Scientist: The site on this STAS domain-containing protein from Pseudomonadota mixes exposed hydrophobic side chains with serines, histidines and acidic residues, mostly on helices. How can a nanobody cover the greasy parts while satisfying the polar groups between them?

The target is: MSQMTVEDANTWHLSGELTFATVSALFAELHQRAQQTWPQTIDLRDVTHTDSAGLALLIELRRQTQNSPLVFRNLPTQMMTLANVHSVQALLI

The starting nanobody is: QVQLQESGGGLVQPGGSLRLSCIASGRTSSIYAMGWFRQVPGKERTFVSGIIWDFGDTYYVNSVKGRFTISRDRAKNTVYLQMNSLKPEDTAVYYCAAFVFSTAKYYWGQGTQVTVSS

Modelled complex:
Amino acid sequence: MSQMTVEDANTWHLSGELTFATVSALFAELHQRAQQTWPQTIDLRDVTHTDSAGLALLIELRRQTQNSPLVFRNLPTQMMTLANVHSVQALLI
Amino acid sequence: QVQLQESGGGLVQPGGSLRLSCIASGRTSSIYAMGWFRQVPGKERTFVSGIIWDFGDTYYVNSVKGRFTISRDRAKNTVYLQMNSLKPEDTAVYYCAAFVFSTAKYYWGQGTQVTVSS
């Protein structure tokens, strides 16, 4: 399962699975909320599982915030490993 | 905004093979993933297989692993499902699906019938 919560005006919290099974619904929720404003930071400390679908989500979120890029805090080690495999580490930092 | 057209369904004996194709058209530049779902009358559509469009990583429901192979041709905006060692329980309408980032929505094809019976 995956969830998004608002910690404060500048930080959103993602938790649970960022996987092929969860990313489409999660992105739809994030996309809807972002119609008002994006946060400065998305905190990933409670993400428990991820795959390349989760990686694709973060890259798209960065692409949508190019003018003031999102900061990802507490990226899971597995996410950085996947970013290395696909040669996209720079898109997350 | 995205239109999907499936082909390749049909009637086949147990142990046989079919190859499904799905061509995407329209605003395809922000497709996140494509894949296949199937539906038996009276039940909800269920996931069969998917592929992350840009990365090529593939996903399968356990009941089809080793028998079905999803692949894509990005130049043709086409996803394929090679279905081998078909069983009667694979009988269903197969729907192509695409999730598109720009609209945050799934798009669906019309479905193609696959029937496995002796």
């Amino acid at each position: 399962m995956s969830q998004m919560t608002v910690e404060d005006a500048n930080t959103w919290h993602l938790s649970g699975e960022l996987t092929f099974a969860t990313v489409s619904a999660l992105f739809a929720e994030l996309h809807q909320r972002a119609q008002q404003t994006w946060p400065q930071t998305i905190d990933l400390r409670d993400v428990t599982h991820t795959d390349s679908a989760g990686l694709a989500l973060l890259i798209e979120l960065r692409r949508q915030t190019q003018n003031s890029p999102l900061v990802f805090r507490n990226l899971p080690t597995q996410m950085m490993t996947l970013a290395n495999v696909h040669s996209v580490q720079a898109l997350l930092i | 905004q995205v239109q999907l057209q499936e082909s390749g369904g049909g009637l086949v004996q147990p142990g046989g093979s079919l190859r499904l194709s799905c061509i995407a058209s329209g605003r395809t530049s922000s497709i996140y993933a494509m894949g296949w779902f199937r539906q038996v009358p009276g039940k909800e559509r269920t996931f069969v297989s998917g592929i992350i469009w840009d990365f090529g990583d593939t996903y399968y429901v356990n009941s089809v692993k080793g028998r079905f192979t999803i692949s894509r041709d990005r130049a043709k905006n086409t996803v394929y499902l090679q279905m081998n060692s078909l069983k009667p329980e694979d009988t269903a309408v197969y729907y192509c699906a695409a999730f598109v980032f720009s609209t945050a929505k799934y798009y669906w094809g019309q479905g193609t019938q696959v029937t496995v019976s002796s």

Colleague: The structures and binding changes we discuss are computed predictions, not observations. Numbering is sequential along each chain, with no antibody scheme.

At the start, the binder's CDR2 lies over target Phe20, the stretch from Asp51 to Ala56, and His86, with framework Phe47 also against Phe20. CDR3 covers target Ser24, Phe27, Ala28, His31 and Glu60, while Tyr32 of CDR1 rests on target Val23, Ala53 and Ala56. All mutations are in the binder, each made on the best design so far, the baseline.

Scientist: Does p.Asp57Tyr with p.Tyr59Glu leave binding unchanged?

Colleague: No, predicted binding goes down, so the baseline stays. Binder Tyr57 reaches target His86 but lacks the aspartate's hydrogen bond to target Ser52. Binder Glu59 hydrogen-bonds to that serine, yet puts a negative charge beside target Asp51, the old tyrosine's partner. Repulsion may contribute, though neither mutation is isolated.

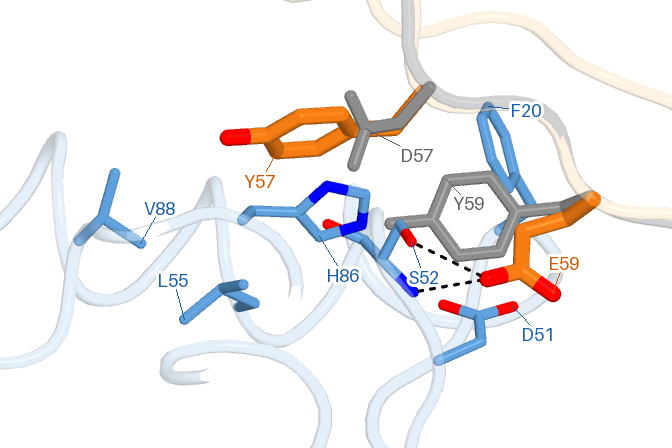
The p.Asp57Tyr and p.Tyr59Glu sites, with the old binder laid onto the new pose, show old side chains in gray, new ones in orange, and target residues including Asp51, Ser52 and His86 in blue. Here and below, any dashes link polar atoms that lie close in one sampled model; the text goes by what most predictions agree on, which may be fewer bonds.

Scientist: Does p.Phe99Leu undermine what the baseline already does well?

Colleague: Yes, predicted binding falls sharply. Binder Phe99 lies against target Ser24 and Phe27, whereas the leucine mutant cannot be placed reliably. The broad aromatic face may be needed there, but there are no new contacts to check that against.

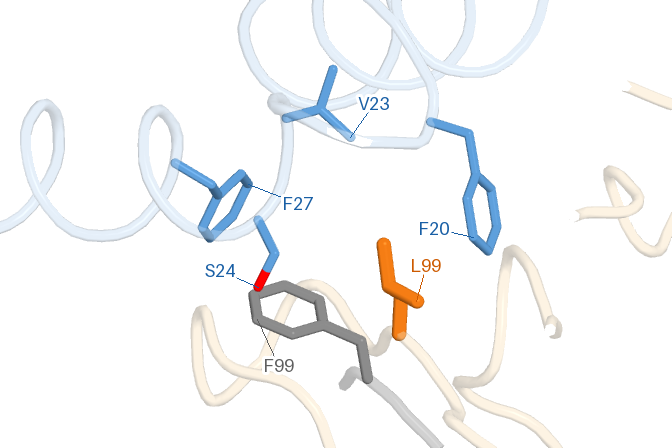
The p.Phe99Leu site is shown with target Phe20, Val23, Ser24 and Phe27.

Scientist: How would you classify p.Phe99Arg with p.Phe101Tyr: affinity-enhancing, affinity-reducing or neutral?

Colleague: Strongly affinity-reducing, by prediction. Both original rings touch target Phe27, and the mutant has no dependable pose. Adding a charge and a hydroxyl plausibly disturbs that hydrophobic cluster.

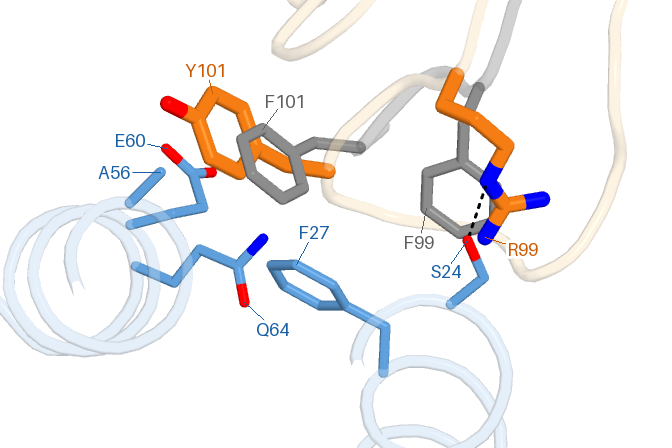
The p.Phe99Arg and p.Phe101Tyr sites appear with target Ser24, Phe27 and Glu60.

Scientist: Is binding unchanged by p.Gly50Arg with p.Ile51Glu?

Colleague: No, it is predicted to drop steeply. Both original residues only graze target Phe20, and the mutant's placement is uncertain. Two bulky charged groups might disrupt the support beneath CDR2.

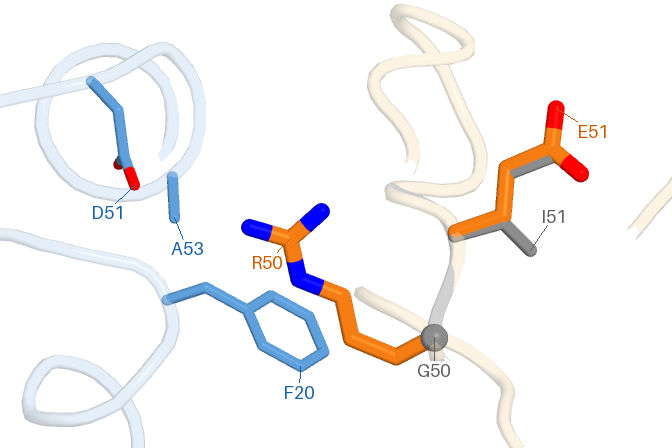
The p.Gly50Arg and p.Ile51Glu mutant is laid onto the earlier pose, beside target Phe20, Asp51 and Ala53.

Scientist: Does p.Val100Leu undermine the baseline?

Colleague: No, it builds on it with a large predicted gain and becomes the new baseline. Neither valine nor leucine makes lasting contact with the target, but neighboring binder Phe101 now reaches target Ala56. The larger side chain may adjust how CDR3 sits, although the contacts hardly explain so large a gain.

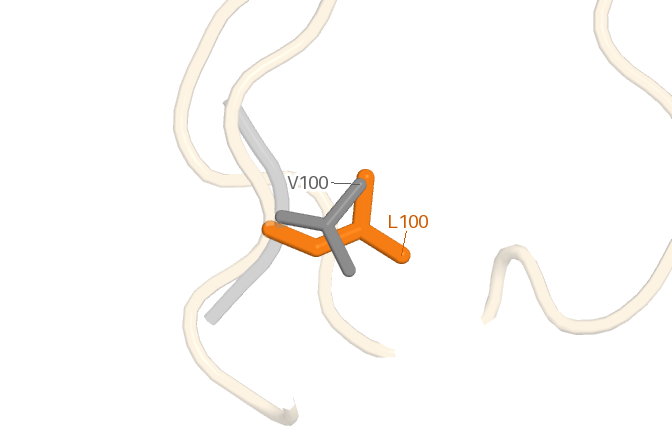
The p.Val100Leu site is shown with no target residue near enough to draw.

Scientist: How do you classify p.Phe55Trp with p.Tyr59Met?

Colleague: As strongly affinity-reducing in the model. Binder Trp55 keeps the phenylalanine's contacts with target Ser52, Leu55, Ala56 and His86, and adds Ile59. Binder Met59 still touches target Phe20 and Asp51 but has no hydroxyl to bond with the latter. Other contacts shift too, with binder Ile52 leaving target Phe20. The losses apparently outweigh the added packing.

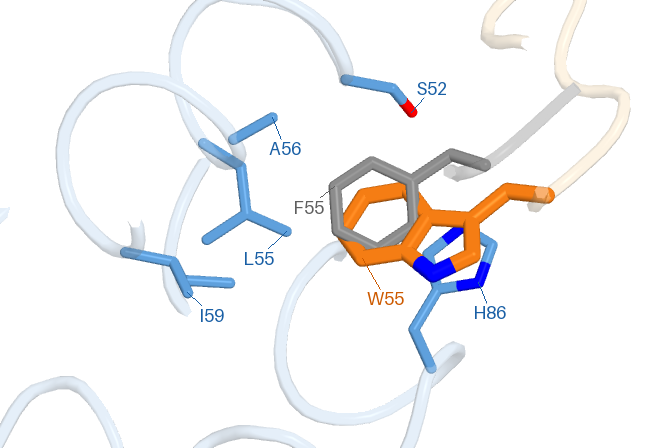
The p.Phe55Trp site is shown with target Ser52, Leu55, Ala56, Ile59 and His86.

Scientist: Does p.Phe55Trp with p.Tyr59Arg leave binding unchanged?

Colleague: No, predicted binding falls far below the baseline. No reliable pose emerges to show what replaces the two original rings' contacts. This mutant shares tryptophan with the previous one, but both also remove binder Tyr59, so either position could be responsible.

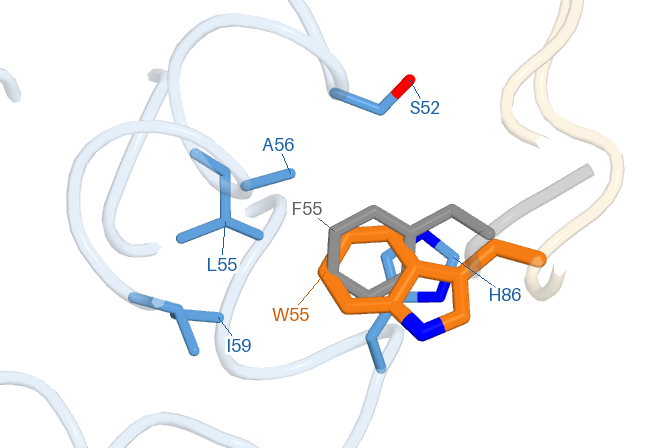
This mutant's p.Phe55Trp site appears among target Ser52, Leu55, Ala56, Ile59 and His86.

Scientist: Does p.Ile31Asn with p.Ala33Leu undermine the baseline's strengths?

Colleague: No, predicted binding improves, and both mutations carry forward. Binder Asn31 brushes target Ala56, where isoleucine has no stable contact, and Leu33 meets target Phe20 as alanine does, perhaps covering it more fully. Binder Asp57 gains a hydrogen bond to target His86. Binder Phe101 adds packing against target Leu57 and bonds through its backbone to target Gln64. Meanwhile, binder Tyr32 loses its target contacts.

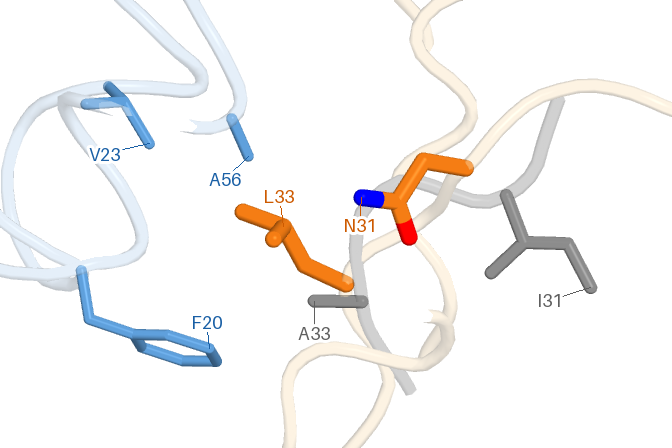
The p.Ile31Asn and p.Ala33Leu sites are shown with target Phe20, Val23 and Ala56.

Scientist: Which class fits p.Phe101Ile with p.Ala104Pro?

Colleague: Affinity-reducing, by a wide predicted margin. Binder Ile101 keeps target Phe27 and Glu60 but loses Ala56 and Leu57, and the backbone bond to target Gln64 passes to binder Ser102. Binder Pro104 retains alanine's contacts, while Phe99 leaves target Phe27. Isoleucine may lack the ring's reach, and proline may constrain the loop.

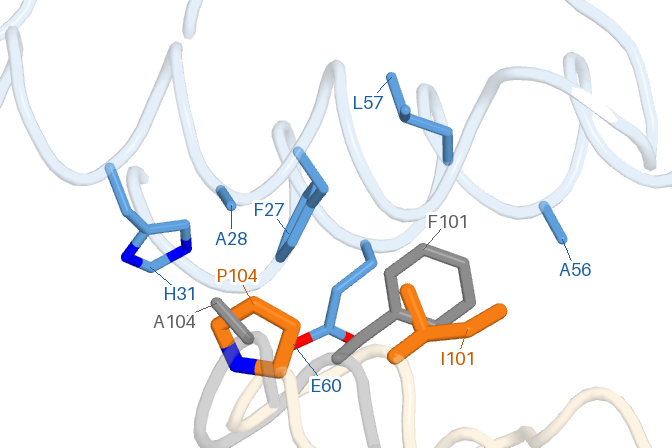
The p.Phe101Ile and p.Ala104Pro sites appear with target Phe27, His31, Ala56, Leu57 and Glu60.

Scientist: Does p.Tyr32Ser with p.Tyr106Trp leave binding unchanged?

Colleague: No, predicted binding goes up, making this the baseline. Binder position 32 has no persistent contact either way, and Trp106, like tyrosine, packs against and hydrogen-bonds to target Ser24. Binder Asn31 now bonds to target Glu60 and the backbone of target Ala56, and binder Tyr59 regains its bond to target Asp51, although the bond to target Gln64 goes. The small serine may let CDR1 settle closer, but the credit belongs to the pair.

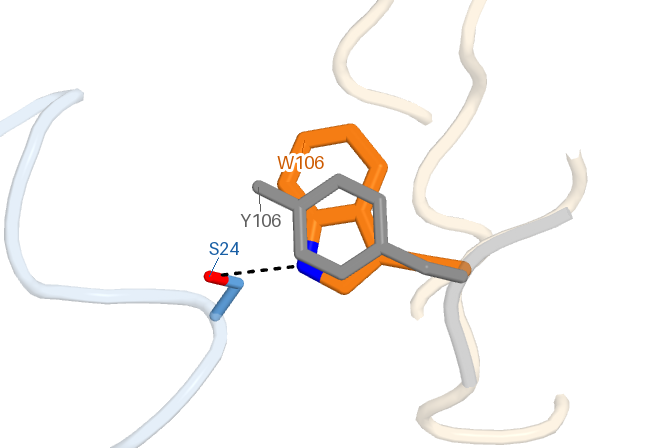
The p.Tyr106Trp site is shown with target Ser24.

Scientist: Does p.Phe55Ile with p.Tyr59Met undermine this baseline?

Colleague: Yes, severely, according to the prediction. Binder Phe55 spans target Leu55, Ala56, Ile59 and His86, whereas isoleucine reaches only His86. Binder Met59 keeps target Phe20 but loses Asp51, and both hydrogen bonds from binder Asn31 disappear. Hydrophobicity alone seems a poor substitute for these rings.

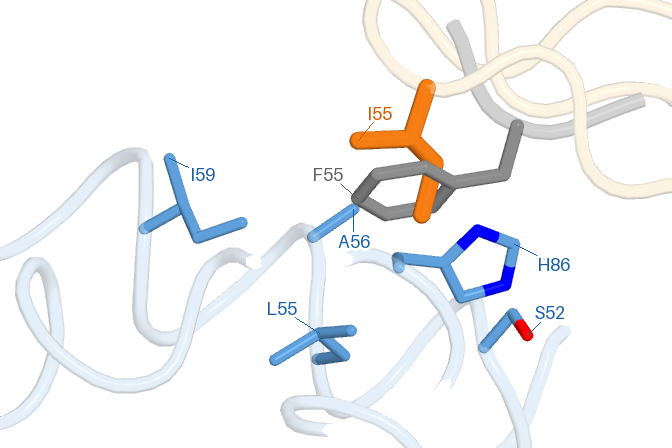
The p.Phe55Ile site appears with target Leu55, Ala56, Ile59 and His86.

Scientist: How would you classify p.Ile52Leu with p.Asp57Ala?

Colleague: As affinity-reducing in the prediction. Binder Leu52 keeps isoleucine's contacts with target Phe20, Ser52 and Ala53. Binder Ala57 only skims target Ser52 and cannot make aspartate's hydrogen bonds to that serine and target His86, which looks the likelier cause.

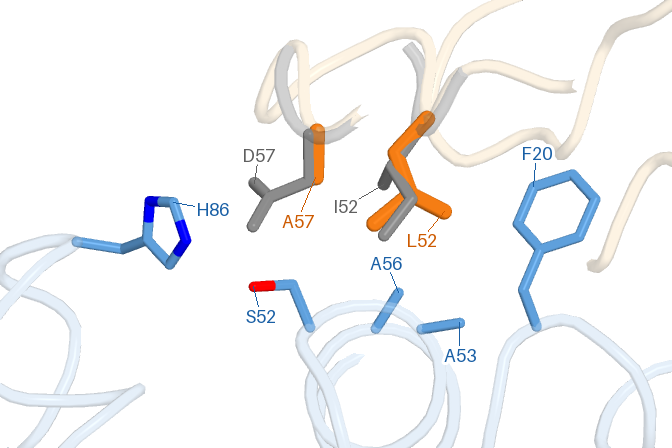
The p.Ile52Leu and p.Asp57Ala sites are shown with target Phe20, Ser52, Ala53 and His86.

Scientist: Is binding the same after p.Ser29Pro with p.Tyr59Ser?

Colleague: No, it is expected to weaken. Binder position 29 loses a marginal contact with target Arg63. Binder Ser59 still touches target Phe20 but loses Asp51, probably because its hydroxyl sits on too short a side chain. Binder Asn31 also loses its bond to the target backbone.

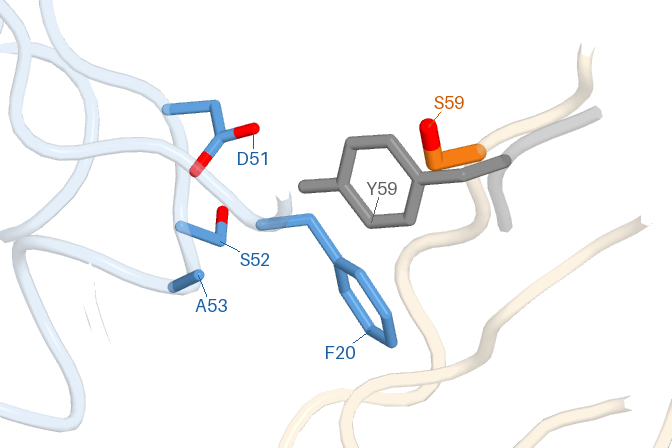
The p.Tyr59Ser site appears with target Phe20, Asp51, Ser52 and Ala53.

Scientist: Does p.Phe55Ile with p.Asp57Ala undermine the baseline?

Colleague: Yes, predicted binding declines. Binder Ile55 again touches only target His86, and the hydrogen bonds from binder positions 57 and 31 vanish. New bonds, from binder Tyr59 to the target Ala53 backbone and from the binder Phe101 backbone to target Gln64, may cushion the loss.

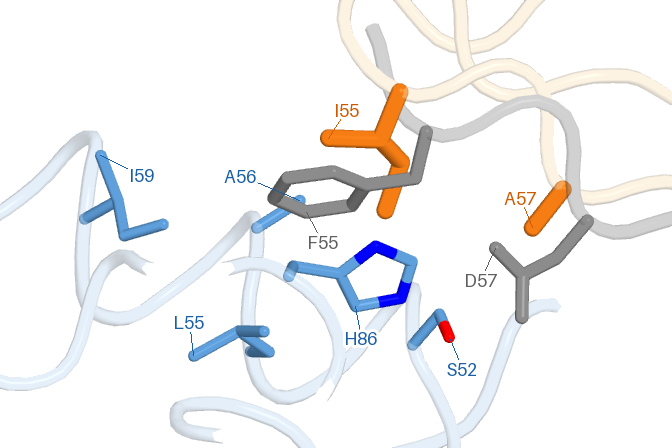
The p.Phe55Ile and p.Asp57Ala sites are shown with target Ser52, Leu55, Ala56, Ile59 and His86.

Scientist: Is p.Leu33Thr with p.Phe101Leu enhancing, reducing or neutral?

Colleague: It greatly reduces predicted affinity. Binder Thr33 stays on target Phe20, though threonine offers less hydrophobic surface. Binder Leu101 loses target Val23 but keeps the ring's other partners. The bonds from binder Asn31 to the target backbone and from binder Asp57 to target His86 also go, suggesting that the smaller side chains unsettle the wider fit.

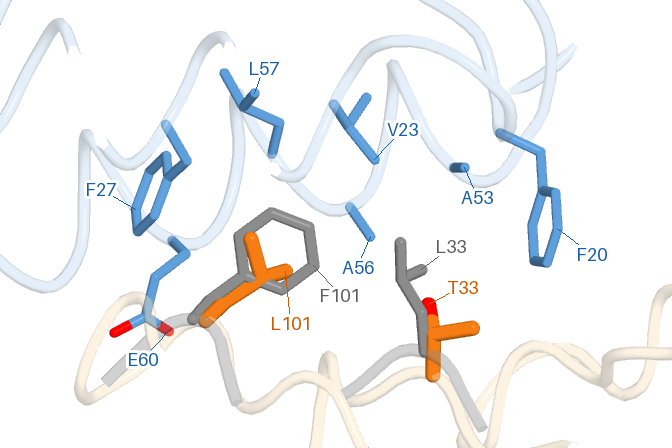
The p.Leu33Thr and p.Phe101Leu sites appear with target Phe20, Val23, Phe27, Leu57 and Glu60.

Scientist: Does p.Ile52Asn with p.Tyr59Glu leave binding unchanged?

Colleague: No, modelled binding falls sharply, and the pose changes. Binder Asn52 bonds to target His86 in place of isoleucine's packing against target Phe20, Ser52 and Ala53. Binder Glu59 keeps target Phe20 but loses Asp51. An amide probably suits that greasy patch poorly, and an acid is an unlikely partner for aspartate.

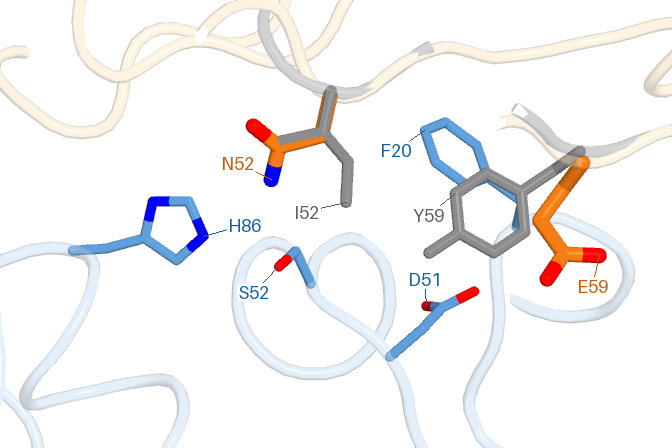
The p.Ile52Asn and p.Tyr59Glu sites, with the old binder laid onto the new pose, appear beside target Phe20, Asp51, Ser52 and His86.

Scientist: Does p.Asn31Ile with p.Asp57Ala undermine what the baseline does well?

Colleague: Yes, the predicted loss is large. Returning binder position 31 to isoleucine removes its bonds to target Ala56 and Glu60, while alanine removes those to target Ser52 and His86. Losing two polar anchors together plausibly explains the drop.

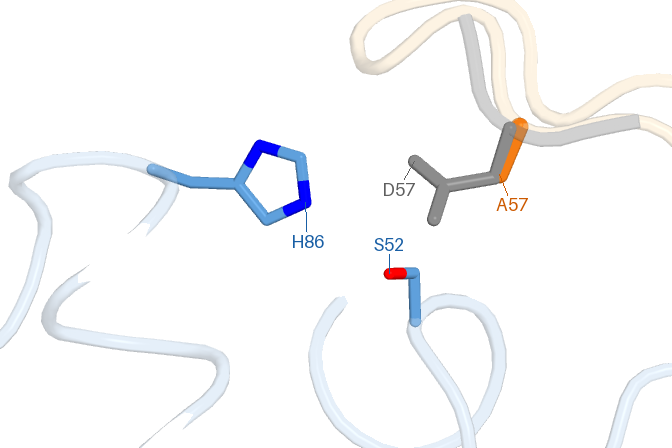
The p.Asp57Ala site is shown with target Ser52 and His86.

Scientist: Which design comes out best overall?

Colleague: The one carrying p.Ile31Asn, p.Tyr32Ser, p.Ala33Leu, p.Val100Leu and p.Tyr106Trp. It is predicted to bind far better than the start, with a confidently modelled interface.

Its sequence is: QVQLQESGGGLVQPGGSLRLSCIASGRTSSNSLMGWFRQVPGKERTFVSGIIWDFGDTYYVNSVKGRFTISRDRAKNTVYLQMNSLKPEDTAVYYCAAFLFSTAKWYWGQGTQVTVSS

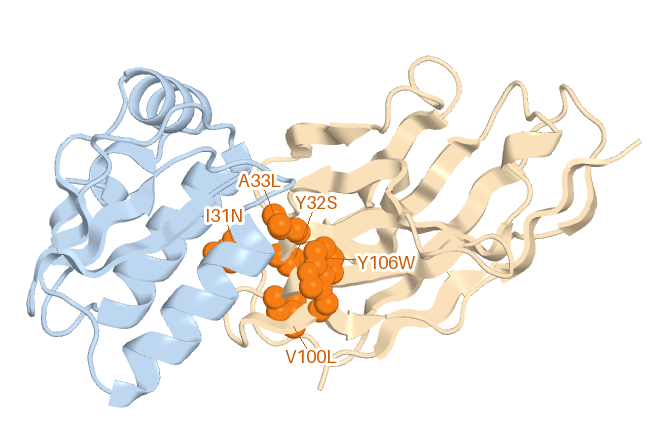
The whole final complex shows the target in pale blue and the binder in pale orange, with side chains that differ from the start as orange spheres.

Scientist: So what does this target want from a binder?

Colleague: The predictions favor aromatic rings on its helices: binder Phe99 and Phe101 around target Phe27, and binder Phe55 across target Leu55, Ala56, Ile59 and His86. They also favor hydrophobic cover for target Phe20, supplied by binder Leu33, Phe47, Ile52 and Tyr59.

Around that packing, they favor matched hydrogen bonds, from binder Tyr59 to target Asp51, binder Asp57 to target Ser52 and His86, binder Asn31 to target Glu60 and the Ala56 backbone, and binder Trp106 to target Ser24. Leucine is preferred to valine at binder position 100 despite having no lasting target contact.

They disfavor shrinking the interface rings, placing an acid beside target Asp51, crowding charges into the base of CDR2, and replacing polar anchors with nonpolar side chains. Most of these preferences are inferred from paired mutations, and only those at binder positions 99 and 100 rest on single changes.